# Tuning an antibody Fv against an AraC family ligand binding domain

The target is an AraC family ligand binding domain-containing protein from Streptomyces scopuliridis, possibly just one domain of it. The site spans several strands and their neighboring loops, mixing aromatic and charged side chains.

Target: MQDESSVNYADPDIWLTLAAAASAHPPRVTPFASWVQCESGWAWRRRLPDFDLWAVTSGNGVARLAGKSIRVLAGTVLMLRPGDEVDIDQDENDRLHVGYCHYDYRNRPAARLLAPRVVSLTERRA

Starting Fv: VH: EVQLQQSGAELVRAGSSVKMSCKASGYSFTNSIINWVKQRPGQGLEWIGYIFPGNGDTKYNEKFKGKTTLTVDKSSSTAYMQLRSLTSEDSAVYFCARAHPMISPGEFDYWGQGTTLTVSS VL: DISMTQGTSSLSARLGDRVTISCRASQDIRDYLNWYQQKPDGTVSLLIYYADNLESGVPSRFSGSGSGTDYSLTISTLEQEDIATYFCQQVYDEPWTFGGGTKLEIK

Modelled complex:
Amino acid sequence: MQDESSVNYADPDIWLTLAAAASAHPPRVTPFASWVQCESGWAWRRRLPDFDLWAVTSGNGVARLAGKSIRVLAGTVLMLRPGDEVDIDQDENDRLHVGYCHYDYRNRPAARLLAPRVVSLTERRA
Amino acid sequence: EVQLQQSGAELVRAGSSVKMSCKASGYSFTNSIINWVKQRPGQGLEWIGYIFPGNGDTKYNEKFKGKTTLTVDKSSSTAYMQLRSLTSEDSAVYFCARAHPMISPGEFDYWGQGTTLTVSS
Amino acid sequence: DISMTQGTSSLSARLGDRVTISCRASQDIRDYLNWYQQKPDGTVSLLIYYADNLESGVPSRFSGSGSGTDYSLTISTLEQEDIATYFCQQVYDEPWTFGGGTKLEIK
């Protein structure tokens, strides 16, 4: 289903296409859009049935997603998709604060119309 | 330790209203959804609806929309369900259940012990 | 509404048996299916989410399988504490609906 290797996210026309699709066929956001400090002993191991924008505002952790280990810290955004095998652990001495927003579509978009899985806002500081 | 402690059994007359409670502890009350579920003897489970304590938003199964009001008191970490215009069909055990905070409103990871409601004529 | 059918309302088995409980949806639910256990004292707990994923703390003798419209819960080696009623629940489309339950008893 999801083959990110076929999508060139550096091409600005991809982002125009994504914006146009979202305007024509907007996703439905669930009432679960909120933020939370993860509890002591928290870990997240789930297979997702829907889309989730998952953003770290503070703290540290490691996400294992799509066969890769990804450090998650302030500025990390995960764009999770149906079927993703989410596996996230936090640093108990620097617990995660996250915002999350679940959403779905009546007709799920083709892979080329999906956002990249990981966006790092902290990379813009360089 | 996540816990949902529900109020005690109720015996009420047909035509009246009842309000039952679900006190949450061991987690951040405003970060998780509370669902309510009905179980009649010898019958399955029915989803009634949910409330998100963080902003007060509710969603109801259409079957229960005119029967049920869901509310919360954030200061006491307590969710409430009011049932109105009671009939014998409302006699059941009612559960509150938490949805996992980051996953899905329909995945009930912790349940209260249930409140038995008996409606008499 | 999506109806959920558990074809067996009561099932008898011996300790140590392999037990399978079935659940059928009235339409494809894309693995949006959970399993719950209700003990005789009324206590309800989540066992399986998204068709085949074991909830944390649930013994590994429990497993889920299936796809589309047909799903199953399996207990590989029945233990005394597994005596309970088991419910499936679809979370594909609102209203979320449950199967009628399967009560598991000792022979």
């Amino acid at each position: 289903m999801q083959d990110e290797s076929s999508v060139n996210y550096a091409d600005p026309d991809i982002w125009l296409t994504l914006a146009a699709a979202a305007s024509a066929h907007p996703p439905r956001v669930t009432p679960f859009a909120s933020w939370v400090q993860c509890e002591s002993g928290w870990a997240w191991r789930r297979r997702l049935p829907d889309f989730d924008l998952w953003a770290v505002t503070s703290g540290n952790g490691v996400a294992r997603l799509a066969g890769k280990s990804i450090r998650v810290l302030a500025g990390t955004v995960l764009m999770l998709r149906p079927g993703d095998e989410v596996d996230i652990d936090q640093d108990e001495n620097d617990r995660l604060h996250v915002g999350y927003c679940h959403y779905d579509y009546r007709n799920r978009p083709a892979a080329r119309l999906l956002a990249p899985r990981v966006v790092s806002l902290t990379e813009r500081r360089a | 330790e996540v816990q949902l402690q529900q109020s005690g059994a109720e015996l009420v007359r047909a035509g009246s209203s009842v309000k039952m409670s679900c006190k949450a502890s061991g987690y951040s009350f405003t970060n998780s959804i509370i669902n309510w579920v009905k179980q009649r003897p010898g019958q399955g489970l029915e989803w009634i609806g949910y409330i998100f304590p963080g902003n007060g938003d509710t969603k109801y199964n259409e079957k229960f929309k005119g029967k049920t009001t869901l509310t919360v008191d954030k200061s006491s970490s307590t969710a409430y369900m009011q049932l109105r215009s009671l009939t014998s069909e409302d006699s059941a055990v009612y559960f509150c259940a938490r949805a996992h905070p980051m996953i899905s409103p329909g995945e009930f990871d912790y349940w209260g012990q249930g409140t038995t409601l008996t409606v008499s004529s | 509404d999506i109806s959920m059918t558990q074809g067996t309302s009561s099932l008898s088995a011996r300790l140590g048996d392999r037990v399978t409980i079935s659940c059928r949806a009235s339409q494809d639910i894309r693995d949006y299916l959970n399993w719950y256990q209700q003990k005789p004292d009324g206590t309800v707990s989540l066992l399986i989410y998204y068709a085949d994923n074991l909830e944390s703390g649930v013994p590994s003798r429990f497993s889920g399988s299936g796809s589309g419209t047909d799903y199953s819960l399996t207990i590989s080696t029945l233990e005394q504490e597994d005596i309970a009623t088991y419910f499936c629940q679809q979370v594909y489309d609102e209203p979320w609906t449950f199967g009628g339950g399967t009560k598991l008893e000792i022979k």

H: and L: mark the binder's heavy and light chains, and unprefixed residues belong to the target. Numbering is sequential along each chain, not an antibody scheme. All structures and binding outcomes here are computed, not measured. Each round modifies the parent, meaning the best design so far.

## 1. H:G106R + L:Y49Q

H:Gly106, in CDR-H3, has no steady target contact. The framework residue L:Tyr49 lies against Arg46 and hydrogen-bonds to it.

With both changes applied, predicted binding is enhanced, and this becomes the parent. L:Gln49 keeps the hydrogen bond, while H:Arg106 sits near the like-charged Arg28. That hardly explains a gain, but H:Tyr50 now meets Phe32 and H:Pro105 meets His102, so the loops may be better seated.

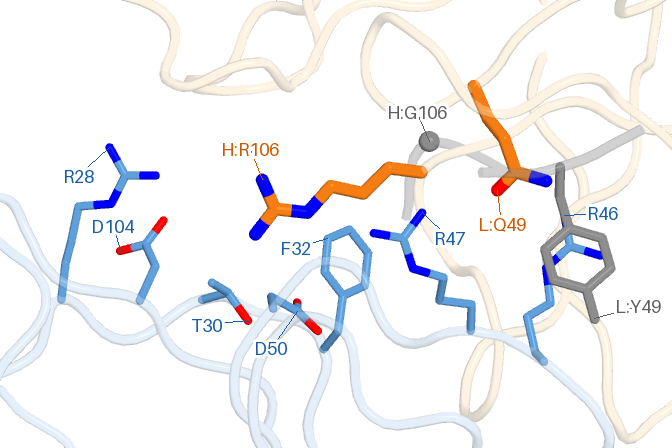
H:G106R + L:Y49Q near Arg28, Thr30 and Arg46, with old side chains gray, new ones orange and target residues blue. Dashes in these pictures mark polar contacts in a single prediction; the description keeps to bonds found in a majority of the models.

## 2. H:F52L + H:P105Y

H:Phe52, in CDR-H2, only grazes Pro31, Phe32 and Tyr100. H:Pro105, in CDR-H3, rests on Phe32 and His102.

Honestly, this mutant looks like a step backward in the predictions, so the parent stays. Both new side chains reach Phe32, and H:Tyr105 also touches Thr30, but it leaves His102, and L:Gln49 loses its bond to Arg46. Proline's rigidity may help shape the loop, though either change could be responsible.

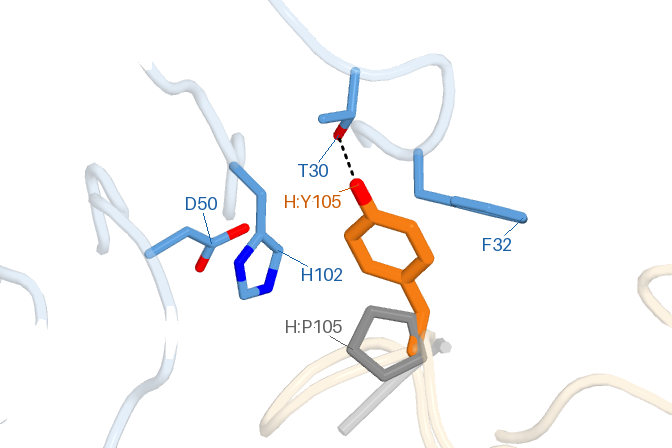
H:P105Y beside Thr30, Phe32 and His102.

## 3. H:M102I + H:R106G

H:Met102, in CDR-H3, nestles among Trp42, Trp54, Val98 and Tyr100, with its backbone bonded to His102. H:Arg106 is near Arg28.

The models give reason to expect much weaker binding, and the pair is dropped. No reliable pose emerges. Branched isoleucine may fit the aromatic pocket less well than flexible methionine, but the loss of arginine confounds that reading.

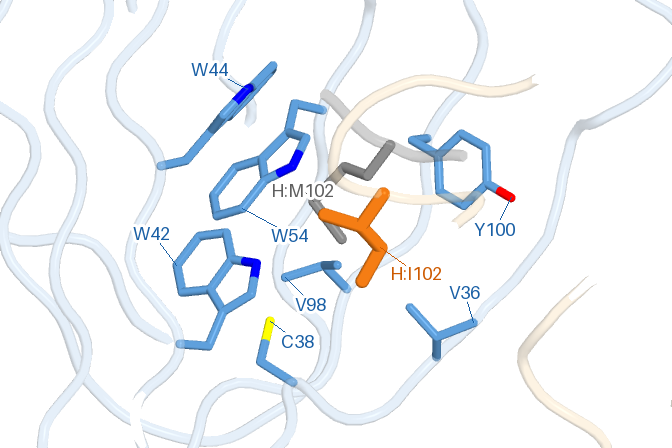
H:M102I among Trp42, Trp54, Val98 and Tyr100.

## 4. H:S28R + L:N53H + L:Y92R

H:Ser28, in CDR-H1, touches Glu39, and L:Asn53, in CDR-L2, hydrogen-bonds to Arg47. L:Tyr92, in CDR-L3, lies against Arg28 and bonds to it through the backbone.

With these applied, predicted binding is sharply reduced, so none is kept. H:Arg28 makes hydrogen bonds to Gln37 and Glu39 but approaches Arg95. L:His53 merely leans on Arg47, and L:Arg92 gives up Arg28 to brush Arg106. Extra positive charge plausibly suits this arginine-rich surface poorly.

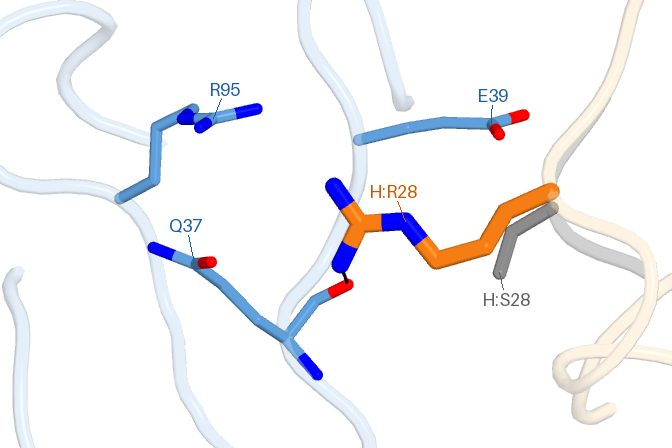
H:S28R near Gln37, Glu39 and Arg95, with the old binder laid onto the new pose.

## 5. H:S28A + H:N31R + H:R106L

H:Ser28 touches Glu39, while its CDR-H1 neighbor H:Asn31 skims Val36, Gln37 and Glu39. H:Arg106 sits close to Arg28.

This mutant looks like a big step backward in the modelling and is discarded. Its placement is too uncertain to read contacts from. Arginine may crowd H:31, or leucine may lack the polar reach useful at H:106.

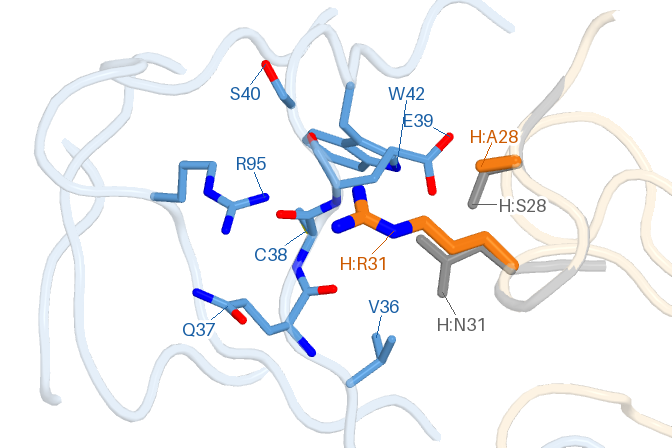
H:N31R + H:S28A near Val36, Gln37 and Glu39, with the variant laid onto the parent's pose.

## 6. H:S28R + H:P105M + L:D93Y

H:Ser28 contacts Glu39, H:Pro105 contacts Phe32 and His102, and L:Asp93, in CDR-L3, forms a salt bridge with Arg28.

There is reason to expect that this trio makes binding far weaker, so the parent stands. The prediction settles on no trustworthy pose. Removing an acid, adding a base and loosening CDR-H3 could each contribute.

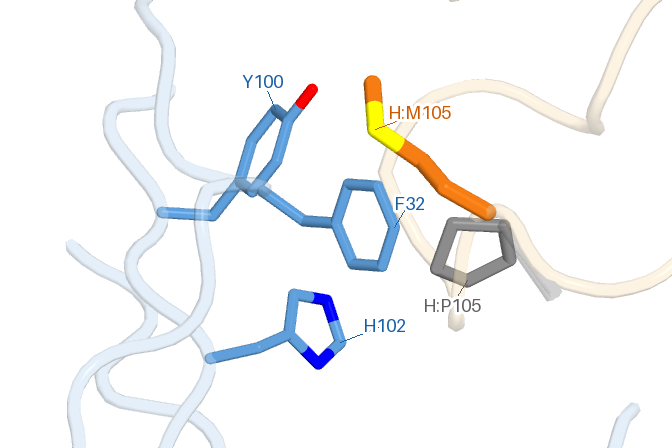
H:P105M beside Phe32, Tyr100 and His102.

## 7. H:I103T

H:Ile103, in CDR-H3, lies against Trp44 and Arg46.

With H:I103T applied, predicted binding is enhanced, giving a new parent. Threonine keeps the Trp44 contact and gains a backbone hydrogen bond to Arg46. Nearby, H:Asp57 reaches Phe32, H:Pro105 shifts from Phe32 to Thr30, and H:Met102 loses Val98. A smaller, more polar branched residue probably suits this border between aromatic and charged surface.

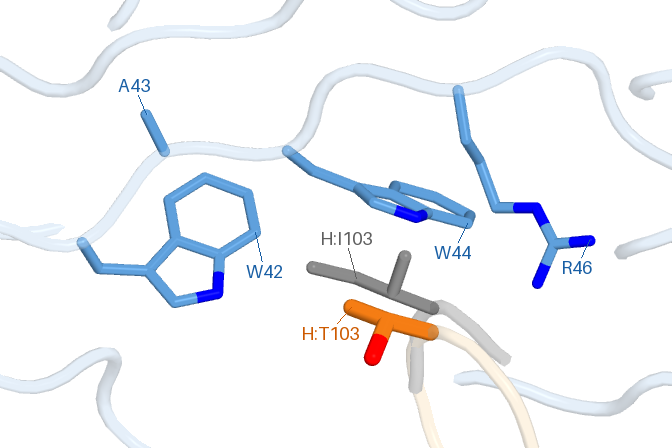
H:I103T beside Trp42, Trp44 and Arg46.

## 8. H:Y50R + L:E94G

H:Tyr50, in CDR-H2, rests on Phe32. L:Glu94, in CDR-L3, has no consistent partner.

Honestly, the modelled mutant looks like a step backward, and it is set aside. H:Arg50 still touches Phe32, and L:Gly94 makes no steady contact. H:Arg106 gains a salt bridge to Asp50, but H:Phe52 and H:Asp57 both leave Phe32. Tyrosine may organize the packing around that ring better than arginine does.

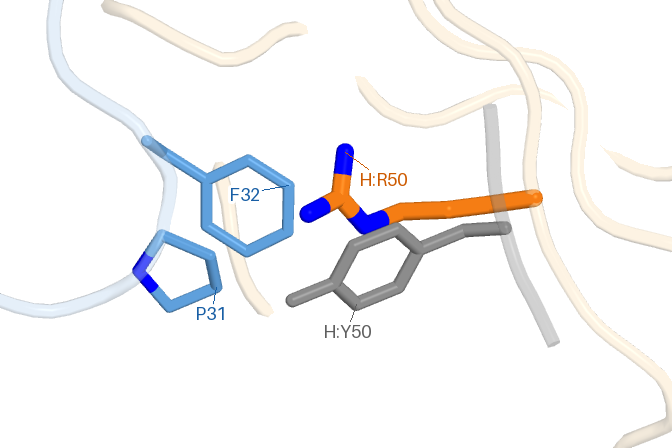
H:Y50R beside Pro31 and Phe32.

## 9. H:M102R + H:P105T

H:Met102 fills the pocket lined by Val36, Trp42, Trp54 and Tyr100. H:Pro105 touches Thr30 and His102.

The computed expectation is much weaker binding, so neither change survives. There is no dependable pose. Burying a charge in a hydrophobic pocket is a likely cost, and losing proline may add to it.

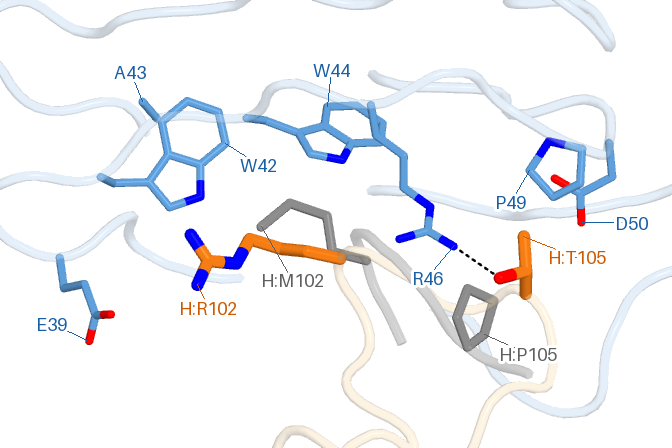
H:M102R + H:P105T with Trp42, Trp44, Arg46 and Asp50.

## 10. H:T103I + H:R106G

H:Thr103 contacts Trp44 and bonds to Arg46 through its backbone. H:Arg106, still near Arg28, now lies against Thr30 and hydrogen-bonds to it.

With both reversions applied, predicted binding is greatly reduced, and the parent stays. No convincing pose appears. This variant differs from the round 1 design only by H:R106G, which suggests that the arginine matters, at least alongside L:Gln49.

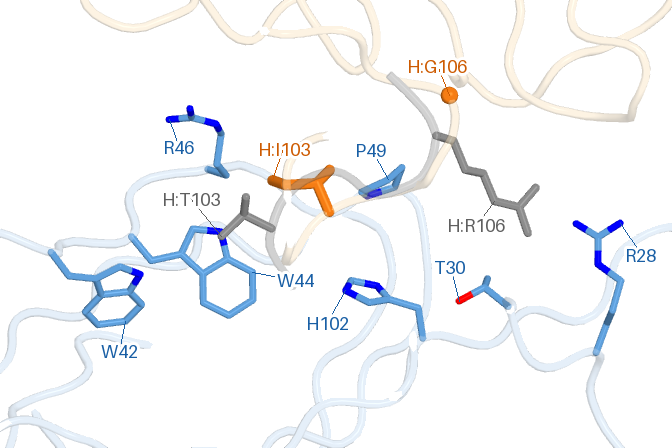
H:T103I + H:R106G near Arg28, Thr30, Trp44 and Arg46.

## 11. H:I33V + L:Q49Y + L:N53S

H:Ile33, in CDR-H1, touches Phe32. L:Gln49 hydrogen-bonds to Arg46, and L:Asn53 to Arg47.

This mutant looks like an improvement in the predictions and becomes the parent. H:Val33 keeps Phe32, while the restored L:Tyr49 lies along Arg46 and bonds to the Arg47 backbone. L:Ser53 hardly reaches Arg47, but L:Tyr50 now does. H:Met102 regains Val98, and H:Ser104 meets Arg46 as H:Thr103 loses its bond there. Tyrosine rings against arginines may explain the gain, though no change is isolated.

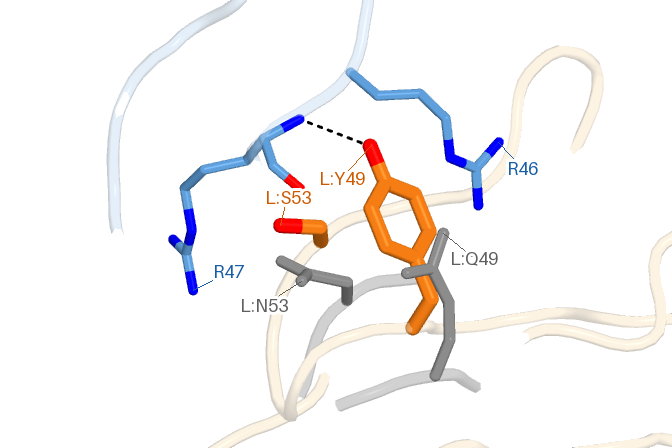
L:Q49Y + L:N53S beside Arg46 and Arg47.

## 12. H:R106K + L:D52P

H:Arg106 hydrogen-bonds to Thr30, and L:Asp52, in CDR-L2, forms a salt bridge with Arg47.

There is reason to expect that these changes make binding weaker, so both are dropped. H:Lys106 finds no steady partner, and L:Pro52 only grazes Arg47. Lysine keeps the charge but lacks arginine's broad hydrogen-bonding group, which may matter as much as the lost salt bridge.

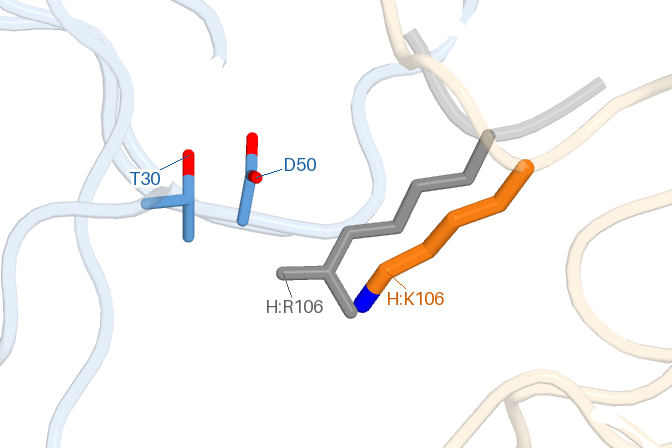
H:R106K near Thr30 and Asp50.

## 13. H:M102N

H:Met102 contacts Val36, Trp42, Trp54, Val98 and Tyr100, with its backbone bonded to His102.

With H:M102N applied, predicted binding is drastically reduced, and methionine stays. Asparagine retains only Trp42, while H:Pro101 leaves Tyr100 and H:Thr103 loses a backbone bond to Trp44. New backbone bonds elsewhere do not compensate. Together with the isoleucine and arginine variants, this single change suggests the pocket needs a long, flexible, nonpolar side chain.

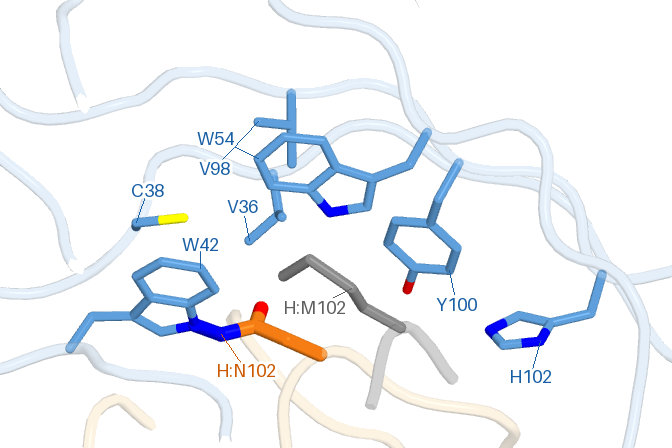
H:M102N among Trp42, Trp54, Val98 and Tyr100.

## 14. H:E107D + L:P95T

H:Glu107, in CDR-H3, forms a salt bridge with Arg46. L:Pro95, in CDR-L3, has no steady target contact.

Honestly, the modelled mutant looks like an improvement, and both changes are kept. H:Asp107 preserves the bridge, and L:Thr95 still has no regular partner. H:His100 gains a hydrogen bond to Glu39, H:Pro101 meets Phe32 and H:Pro105 meets Pro31, although L:Asp93 loses Arg28. The shorter acid may reseat CDR-H3, but an indirect effect of L:Thr95 is also possible.

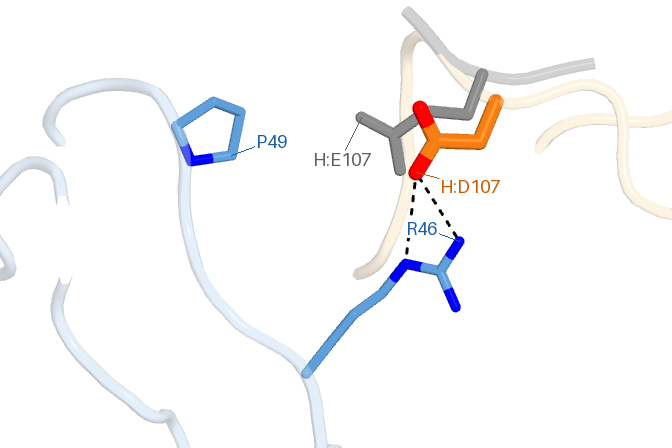
H:E107D beside Arg46 and Pro49.

## What this target wants

The round 14 design is the overall best, with a confidently modelled interface and far better predicted binding than the start. It carries H:I33V + H:I103T + H:G106R + H:E107D + L:N53S + L:P95T.

Final Fv: VH: EVQLQQSGAELVRAGSSVKMSCKASGYSFTNSVINWVKQRPGQGLEWIGYIFPGNGDTKYNEKFKGKTTLTVDKSSSTAYMQLRSLTSEDSAVYFCARAHPMTSPRDFDYWGQGTTLTVSS VL: DISMTQGTSSLSARLGDRVTISCRASQDIRDYLNWYQQKPDGTVSLLIYYADSLESGVPSRFSGSGSGTDYSLTISTLEQEDIATYFCQQVYDETWTFGGGTKLEIK

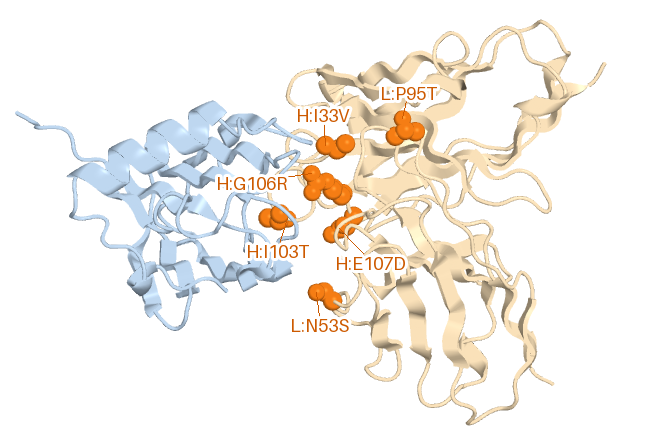
The final complex, with the target pale blue, the binder pale orange and side chains that differ from the start as orange spheres.

The predictions favor a CDR-H3 anchored by methionine at H:102, in the pocket of Trp42, Trp54, Val98 and Tyr100. Around it they favor a small polar threonine at H:103 against Trp44, proline at H:105, and arginine at H:106 reaching Thr30 and Asp50. Aromatics at H:50 and H:52 cover Phe32.

Arg46 and Arg47 appear to want acids and tyrosines: H:Asp107, L:Glu55 and L:Asp52 supply salt bridges, while L:Tyr49 and L:Tyr50 supply packing.

The clearest thing to avoid is a short polar residue at H:102. On evidence from combined changes, the predictions also disfavor branching or charge there, replacing H:Pro105 or H:Arg106, removing acids that face arginines, and adding arginine in CDR-H1, at H:50 or at L:92.